Nanobody variants against a UspA domain-containing protein

The starting nanobody sat across a helix and the neighboring strand of its target, a UspA domain-containing protein. All structures and binding effects here are predictions, however plausible, and none was measured.

Target sequence: MDIDLVLAPVDGSDQSERAAEYAIAVAERYDADLHLLFVIDERLHRDIDSGTVSATAIAEEHRAFTESIRERFHDAHDGVFETSSATAFSETRLMQTPGSVVLDVAEDLNADFIVVPREEGSEEAVGRAATYVIEYASQPVLTV

Starting nanobody: EVQLVESGGGLVQAGGSLRLSCVASGINISNEDMAWYRQPPGNERDWVATILAELTYYADSVKGRFTVSRDNAKNTLYLQMNSLEPEDTATYYCWDFDFDIWGQGTLVTVSS

Computed backbone of the complex, before any changes:
């Protein structure tokens, strides 16, 4: 079994940080690359659009999170580290959800392994992805 | 080496339009969180717009007049500026949040 790319969806929560740390461990064990995917759900978009949260503040939080994880990844492992962002909603697609977006990105990137936080209660975007990812992923999935 | 290079600035009359370009090298800007800022003469840099994934957000002073887009094939971020007014006069900078880098800027001067 070749695991060359680990995907870790993140939203800046403590739960997603823990998941990213496990993703680093998996990537080190398999000598694989790591991709962080920031998930922007409809609630976050509305908060930014209404001015409750600034878009710049969110981007700066993503940067700080990414730098922290990048430093840990490169302390542990000499692989490629990349990030991206995707939306988990659409005005034109009825089924664009956190889980479906994670799987779409995993397919587009040819990710071999997915690490997600456990779905705990209602409402972090990435936590809501876990049940869907477990049920429909073709890749190995680690929930933490 | 990561670099951002802005271009497309110039002198334009009020009511006119310009399109600014920010060409990246050393990084792939697809899905990067990026922003446009501007620095009016003698003032601090002001936020203009931010792009997160495919979502764009704008300062109130430019909403409806400015549009951010990107062309992943050209590794370029754009700022389309319409209905320009003299208060839009500034040096415009693009910025990449993940690499914490600025370009050198491109000057836009809007005359009445």
């Amino acid at each position: 079994m070749d695991i060359d790319l680990v995907l870790a969806p993140v939203d800046g929560s403590d739960q997603s940080e823990r998941a990213a740390e496990y993703a680093i461990a998996v990537a080190e064990r398999y000598d694989a690359d790591l991709h962080l995917l920031f998930v922007i759900d409809e609630r976050l978009h509305r908060d930014i659009d209404s001015g409750t949260v600034s878009a710049t503040a969110i981007a700066e939080e993503h940067r700080a999170f990414t730098e922290s994880i990048r430093e840990r990844f490169h302390d542990a492992h000499d692989g490629v580290f990349e990030t991206s962002s995707a939306t988990a909603f659409s005005e034109t697609r009825l089924m664009q959800t956190p889980g479906s977006v994670v799987l779409d990105v995993a397919e587009d990137l040819n990710a071999d392994f997915i690490v997600v936080p456990r779905e705990e209660g209602s409402e972090e975007a990435v936590g809501r992805a876990a049940t869907y990812v477990i049920e429909y992923a073709s890749q190995p999935v680690l929930t933490v | 080496e990561v670099q951002l290079v802005e271009s497309g600035g110039g002198l334009v009359q009020a009511g006119g339009s310009l399109r600014l370009s920010c060409v990246a090298s050393g990084i792939n800007i697809s899905n990067e969180d990026m922003a446009w800022y501007r620095q009016p003469p003698g003032n601090e840099r002001d936020w203009v717009a931010t792009i997160l994934a495919e979502l764009t957000y704008y300062a109130d002073s430019v909403k409806g007049r400015f549009t951010v887009s990107r062309d992943n094939a050209k590794n370029t971020l754009y700022l389309q500026m319409n209905s320009l007014e003299p208060e839009d006069t500034a040096t415009y900078y693009c910025w990449d949040f993940d690499f914490d880098i600025w370009g050198q800027g491109t000057l836009v001067t809007v005359s009445s």

Numbering is sequential along each chain. Replaced residues are the binder's, and the partners they touch are the target's. In CDR1, Asp33 hydrogen-bonded to target His62 and Ser85. CDR2 covered target Ile40, His45, Ile48 and Phe89, while in CDR3 Phe97 lay on the helix and Asp100 paired with target Arg63. Each round was compared with the incumbent, the best design so far.

Round 1 tried Asn31→Gly + Glu32→Lys. Asn31 had rested on Ser84, and Glu32 had no steady partner. Predicted binding improved, and this became the incumbent. Gly31 bonded backbone to backbone with Ser85, while Lys32 formed a salt bridge with Glu82 and a hydrogen bond to the Thr83 backbone. Closer strand pairing and complementary charge may both have helped.

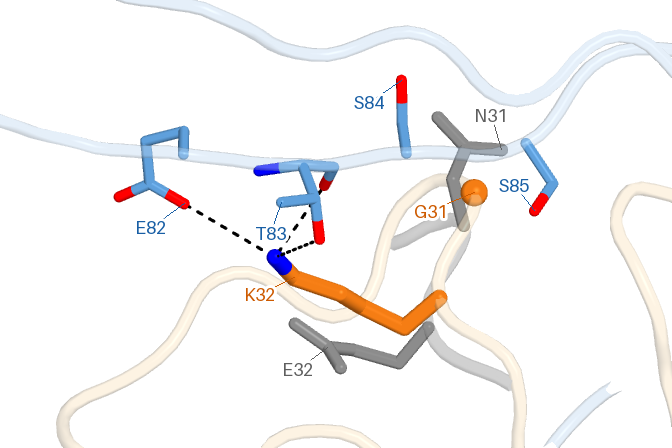
Asn31→Gly + Glu32→Lys near target Glu82 to Ser85, with old side chains gray, new ones orange and target residues blue. Throughout, dashed lines are the polar contacts of just the one model drawn; some don't hold up in repeat predictions, and the text doesn't count them.

Round 2 tested Ala53→Gly + Phe97→Tyr. Ala53 had touched Ser85 and Ala86, and Phe97 had lain against Thr56, Ala59 and Glu60. Predicted binding was essentially unchanged, so the incumbent stayed. Gly53 only grazed Ser85, and Tyr97 kept Thr56 and Ala59, suggesting that either ring could cover the helix.

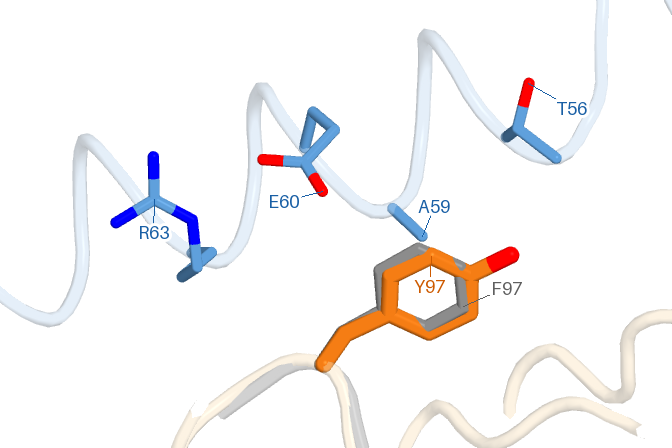
Phe97→Tyr beside target Thr56, Ala59, Glu60 and Arg63.

Round 3 combined Phe97→Tyr + Asp100→Ser, at the same helix contact and at an aspartate now only brushing Arg63. The calculation disfavored the pair. The pose shifted, Tyr97 moved to His62, Arg63 and Thr66, and Ser100 made little contact. Binder residues 31 and 32 lost their hydrogen bonds to the strand, a likely cost.

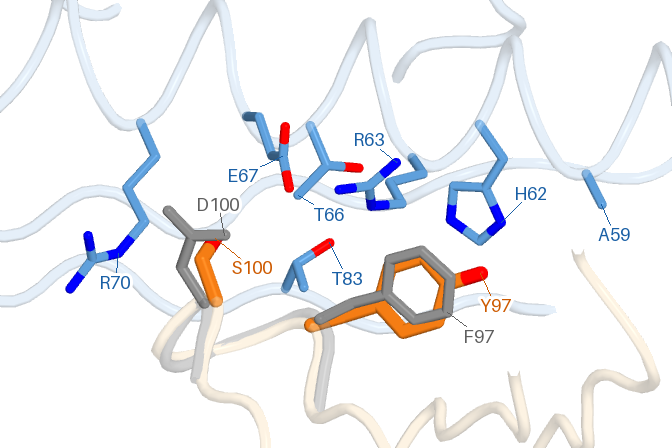
Phe97→Tyr + Asp100→Ser near target His62, Arg63 and Thr66, with the old binder laid onto the new pose.

Round 4 made Gly31→Asn + Lys32→Tyr + Glu54→Gly + Asp98→Phe. The old residues had bonded to Ser85, Glu82 and Thr83, Thr87, and Arg70, respectively. Predicted binding was greatly reduced. Phe98 reached Thr66, Phe81 and Thr83, but the other new residues made little or no contact. The lost polar bonds probably outweighed the added packing.

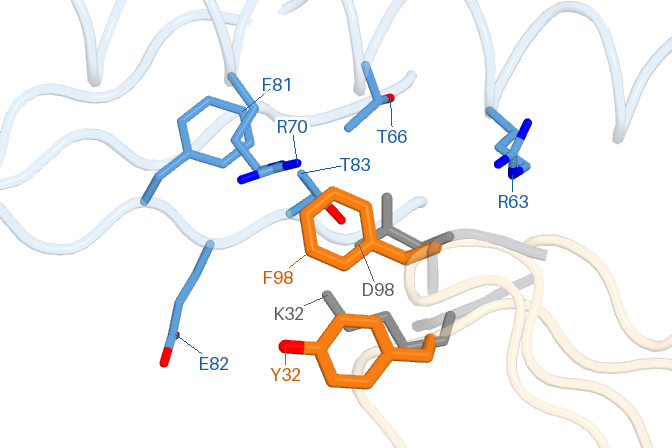
Asp98→Phe and Lys32→Tyr near target Thr66, Arg70, Phe81, Glu82 and Thr83.

In round 5 came Glu54→Asp + Phe97→Tyr, altering the hydrogen bond to Thr87 and the ring on the helix. The calculation showed no clear preference, and the incumbent remained. The shorter Asp54 barely reached Thr87, while Tyr97 rested on Ala59 and Glu60. The Thr87 bond appeared dispensable.

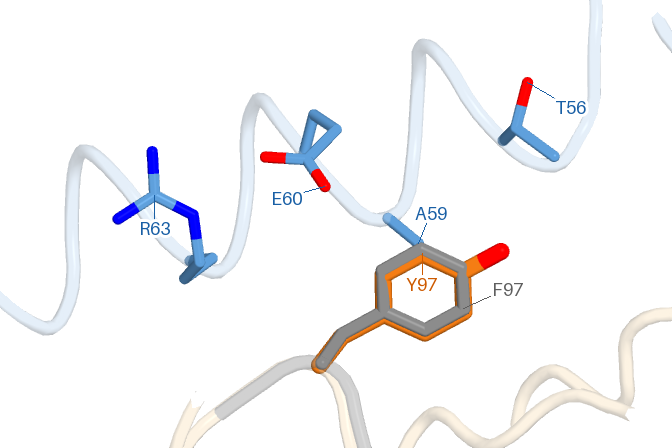
Phe97→Tyr against target Thr56, Ala59, Glu60 and Arg63.

Round 6 introduced Phe97→Tyr + Asp98→Phe + Phe99→Asn + Asp100→Ser. Phe97 had covered the helix and Asp98 had paired with Arg70, while Phe99 and Asp100 had skimmed Arg70 and Arg63. The calculation favored this set, which became the incumbent. Phe98 settled among Phe38, His62, Thr66, Thr83 and Ser84, its backbone bonding to Arg70. Tyr97 lay on Ala59 and Arg63, Ser100 hydrogen-bonded to Arg63 and Glu67, and Asn99 stayed peripheral. Given round 3, the replacements at 98 and 99 made the difference, plausibly through a ring filling the groove between helix and strand.

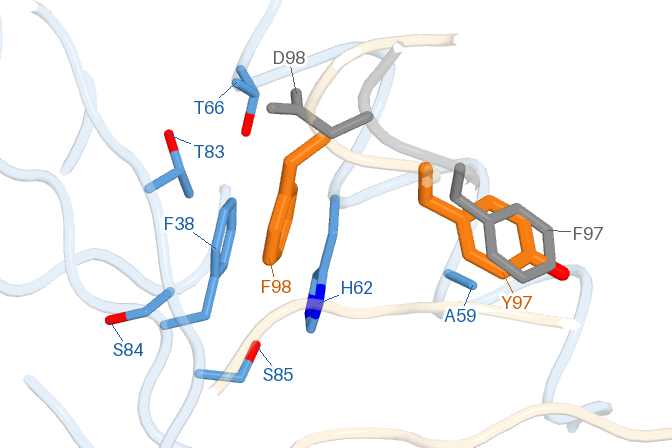
Asp98→Phe and Phe97→Tyr near target Phe38, Ala59, His62, Thr66 and Thr83.

Round 7 tried Asp33→Tyr + Ala53→Val + Leu55→Met + Ser100→Trp. Asp33 had bonded to His62 and Ser85, and Ser100 to Arg63 and Glu67. Ala53 had touched Ser85 and Ala86, and Leu55 had met His45, Thr87 and Phe89. The calculation strongly disfavored the variant. Tyr33 and Met55 reached Ile40, Val53 reached Thr87, and Trp100 leaned on Arg63, but the Ser85 bond from position 33 and the polar bonds from 100 vanished. Binder Leu52, Tyr57 and Phe98 also lost packing, suggesting crowding.

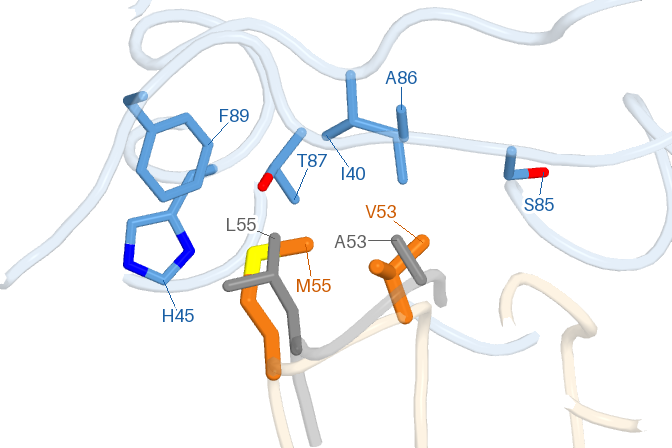
Leu55→Met and Ala53→Val near target Ile40, His45, Ala86, Thr87 and Phe89.

Round 8 paired Gly31→Ala + Ala53→Leu, where the old residues had met the Ser85 backbone and the Ser85–Ala86 surface. Predicted binding fell sharply. Ala31 lost the backbone bond, Leu53 held only Ala86, and binder Phe98 lost His62. Extra bulk may have pushed the loops off the strand.

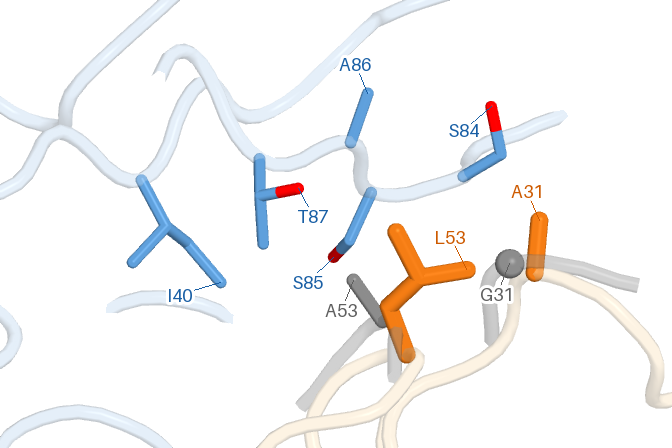
Ala53→Leu and Gly31→Ala along target Ser84 to Thr87.

Round 9 tested Gly31→Ser + Glu54→Pro, at the hydrogen bonds to Ser85 and Thr87. Predicted binding was reduced. Ser31 preserved the backbone bond, but Pro54 merely touched Thr87, and binder Ala53 lost Ala86. Proline may have strained the turn, though neither replacement was isolated.

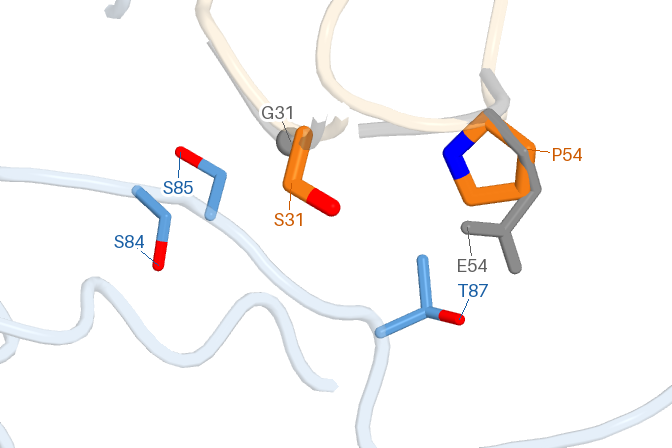
Gly31→Ser + Glu54→Pro beside target Ser84, Ser85 and Thr87.

Round 10 made Glu54→Lys + Phe98→Tyr, changing the partner of Thr87 and the ring in the groove. This pair was disfavored by the calculation. Lys54 touched Thr87 without bonding. Tyr98 kept the groove packing and gained a hydrogen bond to Ser85, but lost the backbone bond to Arg70. Charge reversal or burial of the hydroxyl could have been responsible.

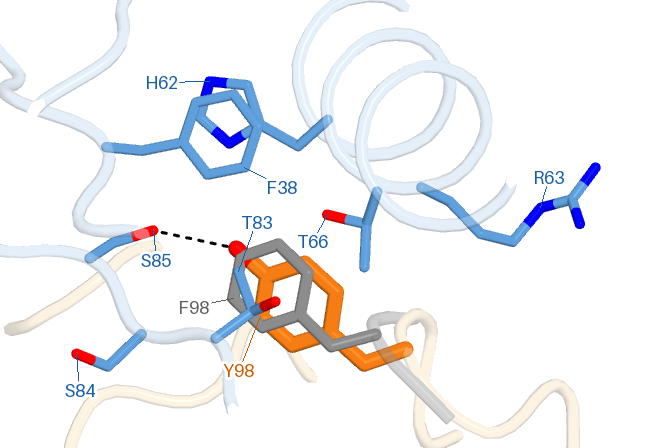
Phe98→Tyr among target Phe38, His62, Thr66, Thr83 and Ser85.

Round 11 brought Thr50→Ile + Tyr57→Leu. Thr50 had skimmed Ala55, Thr56 and Ala59, while Tyr57 had hydrogen-bonded to His45 and covered it, Ile48 and Ala55. A large reduction in predicted binding followed. Ile50 pressed on Thr56, and Leu57 kept Ile48 and Ala55 but lost His45. Leucine lacks tyrosine's reach and hydroxyl, which probably mattered.

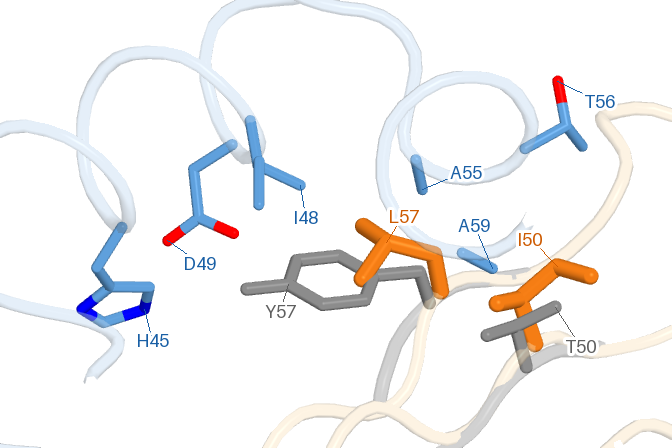
Tyr57→Leu and Thr50→Ile near target His45, Ile48, Ala55 and Thr56.

Round 12 combined Glu54→Tyr + Tyr97→Arg + Phe98→Leu + Asn99→Lys. The old residues had bonded to Thr87, covered Ala59 and Arg63, filled the groove, and brushed Glu67 and Arg70, respectively. The calculation disfavored this heavily and found no reliable binding pose, so contacts could not explain the result. Losing both rings while adding positive charge near target arginines was a possible cause.

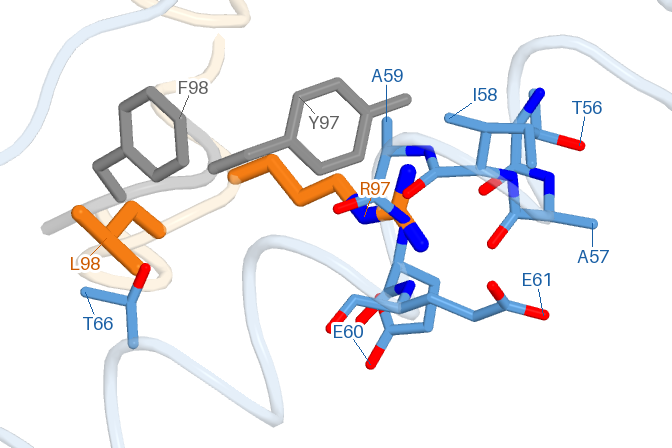
Phe98→Leu and Tyr97→Arg near target Thr56 to Glu61 and Thr66, with the variant laid onto the earlier pose.

Round 13 tried Asn28→Thr + Ser30→Ala + Glu54→Asp + Ser100→Gly. Asn28 had no steady partner, Ser30 had grazed Ser84, Glu54 had bonded to Thr87, and Ser100 to Arg63 and Glu67. Predicted binding stayed about level, and the incumbent was kept. Thr28 and Ala30 remained peripheral, while Asp54 and Gly100 gave up those bonds. A new bond from the binder's Tyr97 backbone to Arg63 may have compensated.

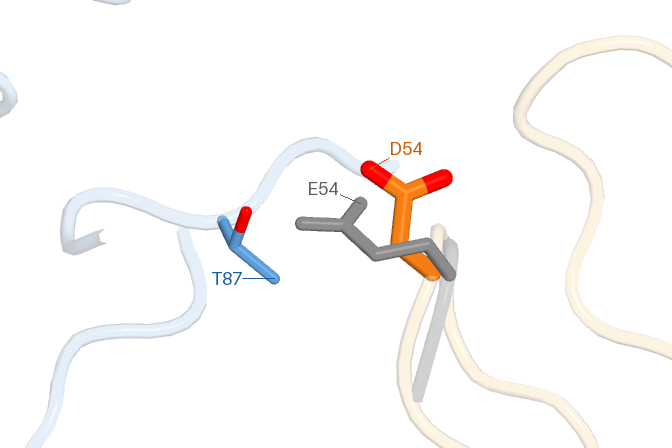
Glu54→Asp beside target Thr87.

Round 14 tested Leu55→Asp + Trp95→Lys. Leu55 had nestled against His45, Thr87 and Phe89, and Trp95 against Arg63. Predicted binding was much reduced. Asp55 hydrogen-bonded to His45 and Lys95 paired with Glu60, but the Thr87 and Phe89 packing disappeared, as did the tryptophan's contact. The new polar bonds apparently could not replace nonpolar cover.

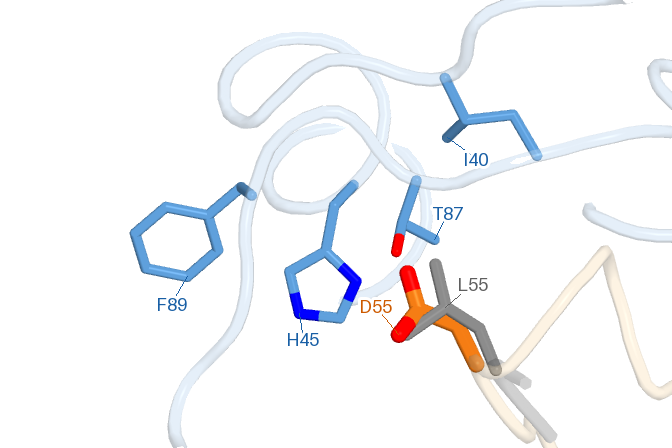
Leu55→Asp near target Ile40, His45, Thr87 and Phe89.

Round 15 made Asp33→Asn + Thr50→Lys + Leu55→Pro + Tyr97→Leu. Asp33 had bonded to His62 and Ser85, Thr50 had skimmed the helix, Leu55 had covered the Phe89 patch, and Tyr97 had lain on Ala59 and Arg63. The set was strongly disfavored by the calculation. No dependable pose emerged, leaving the cause unresolved.

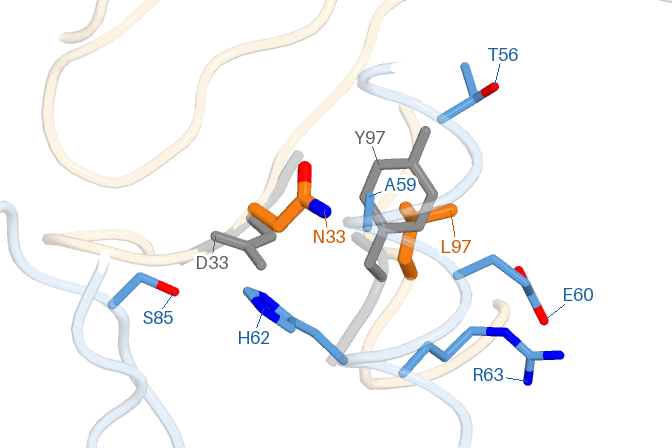
Tyr97→Leu and Asp33→Asn near target Ala59, His62, Arg63 and Ser85, with the variant laid onto the earlier pose.

Round 16 paired Gly31→Lys + Leu55→His, at the Ser85 backbone bond and the contact with His45, Thr87 and Phe89. Predicted binding was reduced. Lys31 kept the bond, while His55 held His45 and Phe89 but lost Thr87. A polar ring may have fitted this patch less well, although the lysine could have contributed.

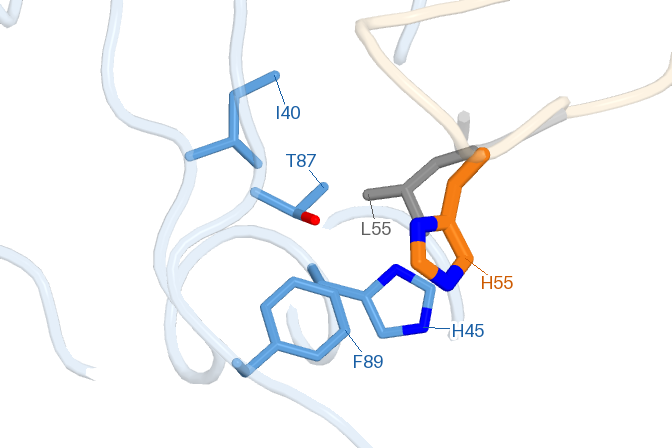
Leu55→His near target Ile40, His45, Thr87 and Phe89.

The best design overall came from round 6 and carried Asn31→Gly + Glu32→Lys + Phe97→Tyr + Asp98→Phe + Phe99→Asn + Asp100→Ser. Its predicted binding was greatly improved over the start, with a confidently modelled interface.

Final nanobody: EVQLVESGGGLVQAGGSLRLSCVASGINISGKDMAWYRQPPGNERDWVATILAELTYYADSVKGRFTVSRDNAKNTLYLQMNSLEPEDTATYYCWDYFNSIWGQGTLVTVSS

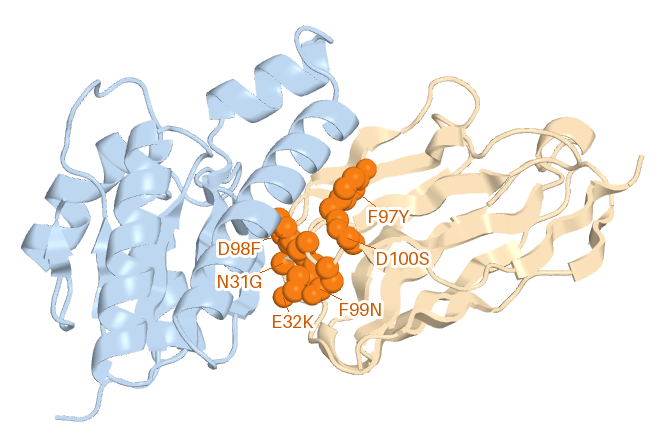
The whole final complex, target pale blue and binder pale orange, with side chains that differ from the start as orange spheres.

The predictions favored a binder that gripped the target's strand while filling the groove beside it. On the strand, that meant glycine at binder position 31 for backbone pairing with Ser85, lysine at 32 facing Glu82, aspartate at 33 for His62 and Ser85, and a small residue at 53. Phenylalanine at 98 suited the groove by Phe38 and Thr66, with an aromatic ring at 97 on the helix. Leucine at 55 and tyrosine at 57 suited the patch around His45, Ile48 and Phe89. Position 54 accepted either acid, and 100 accepted serine or glycine. The calculations argued against bulk at 31, 33 and 53, polar residues at 55, proline in CDR2, and loss of the interface rings, though each warning came from replacements made in combination.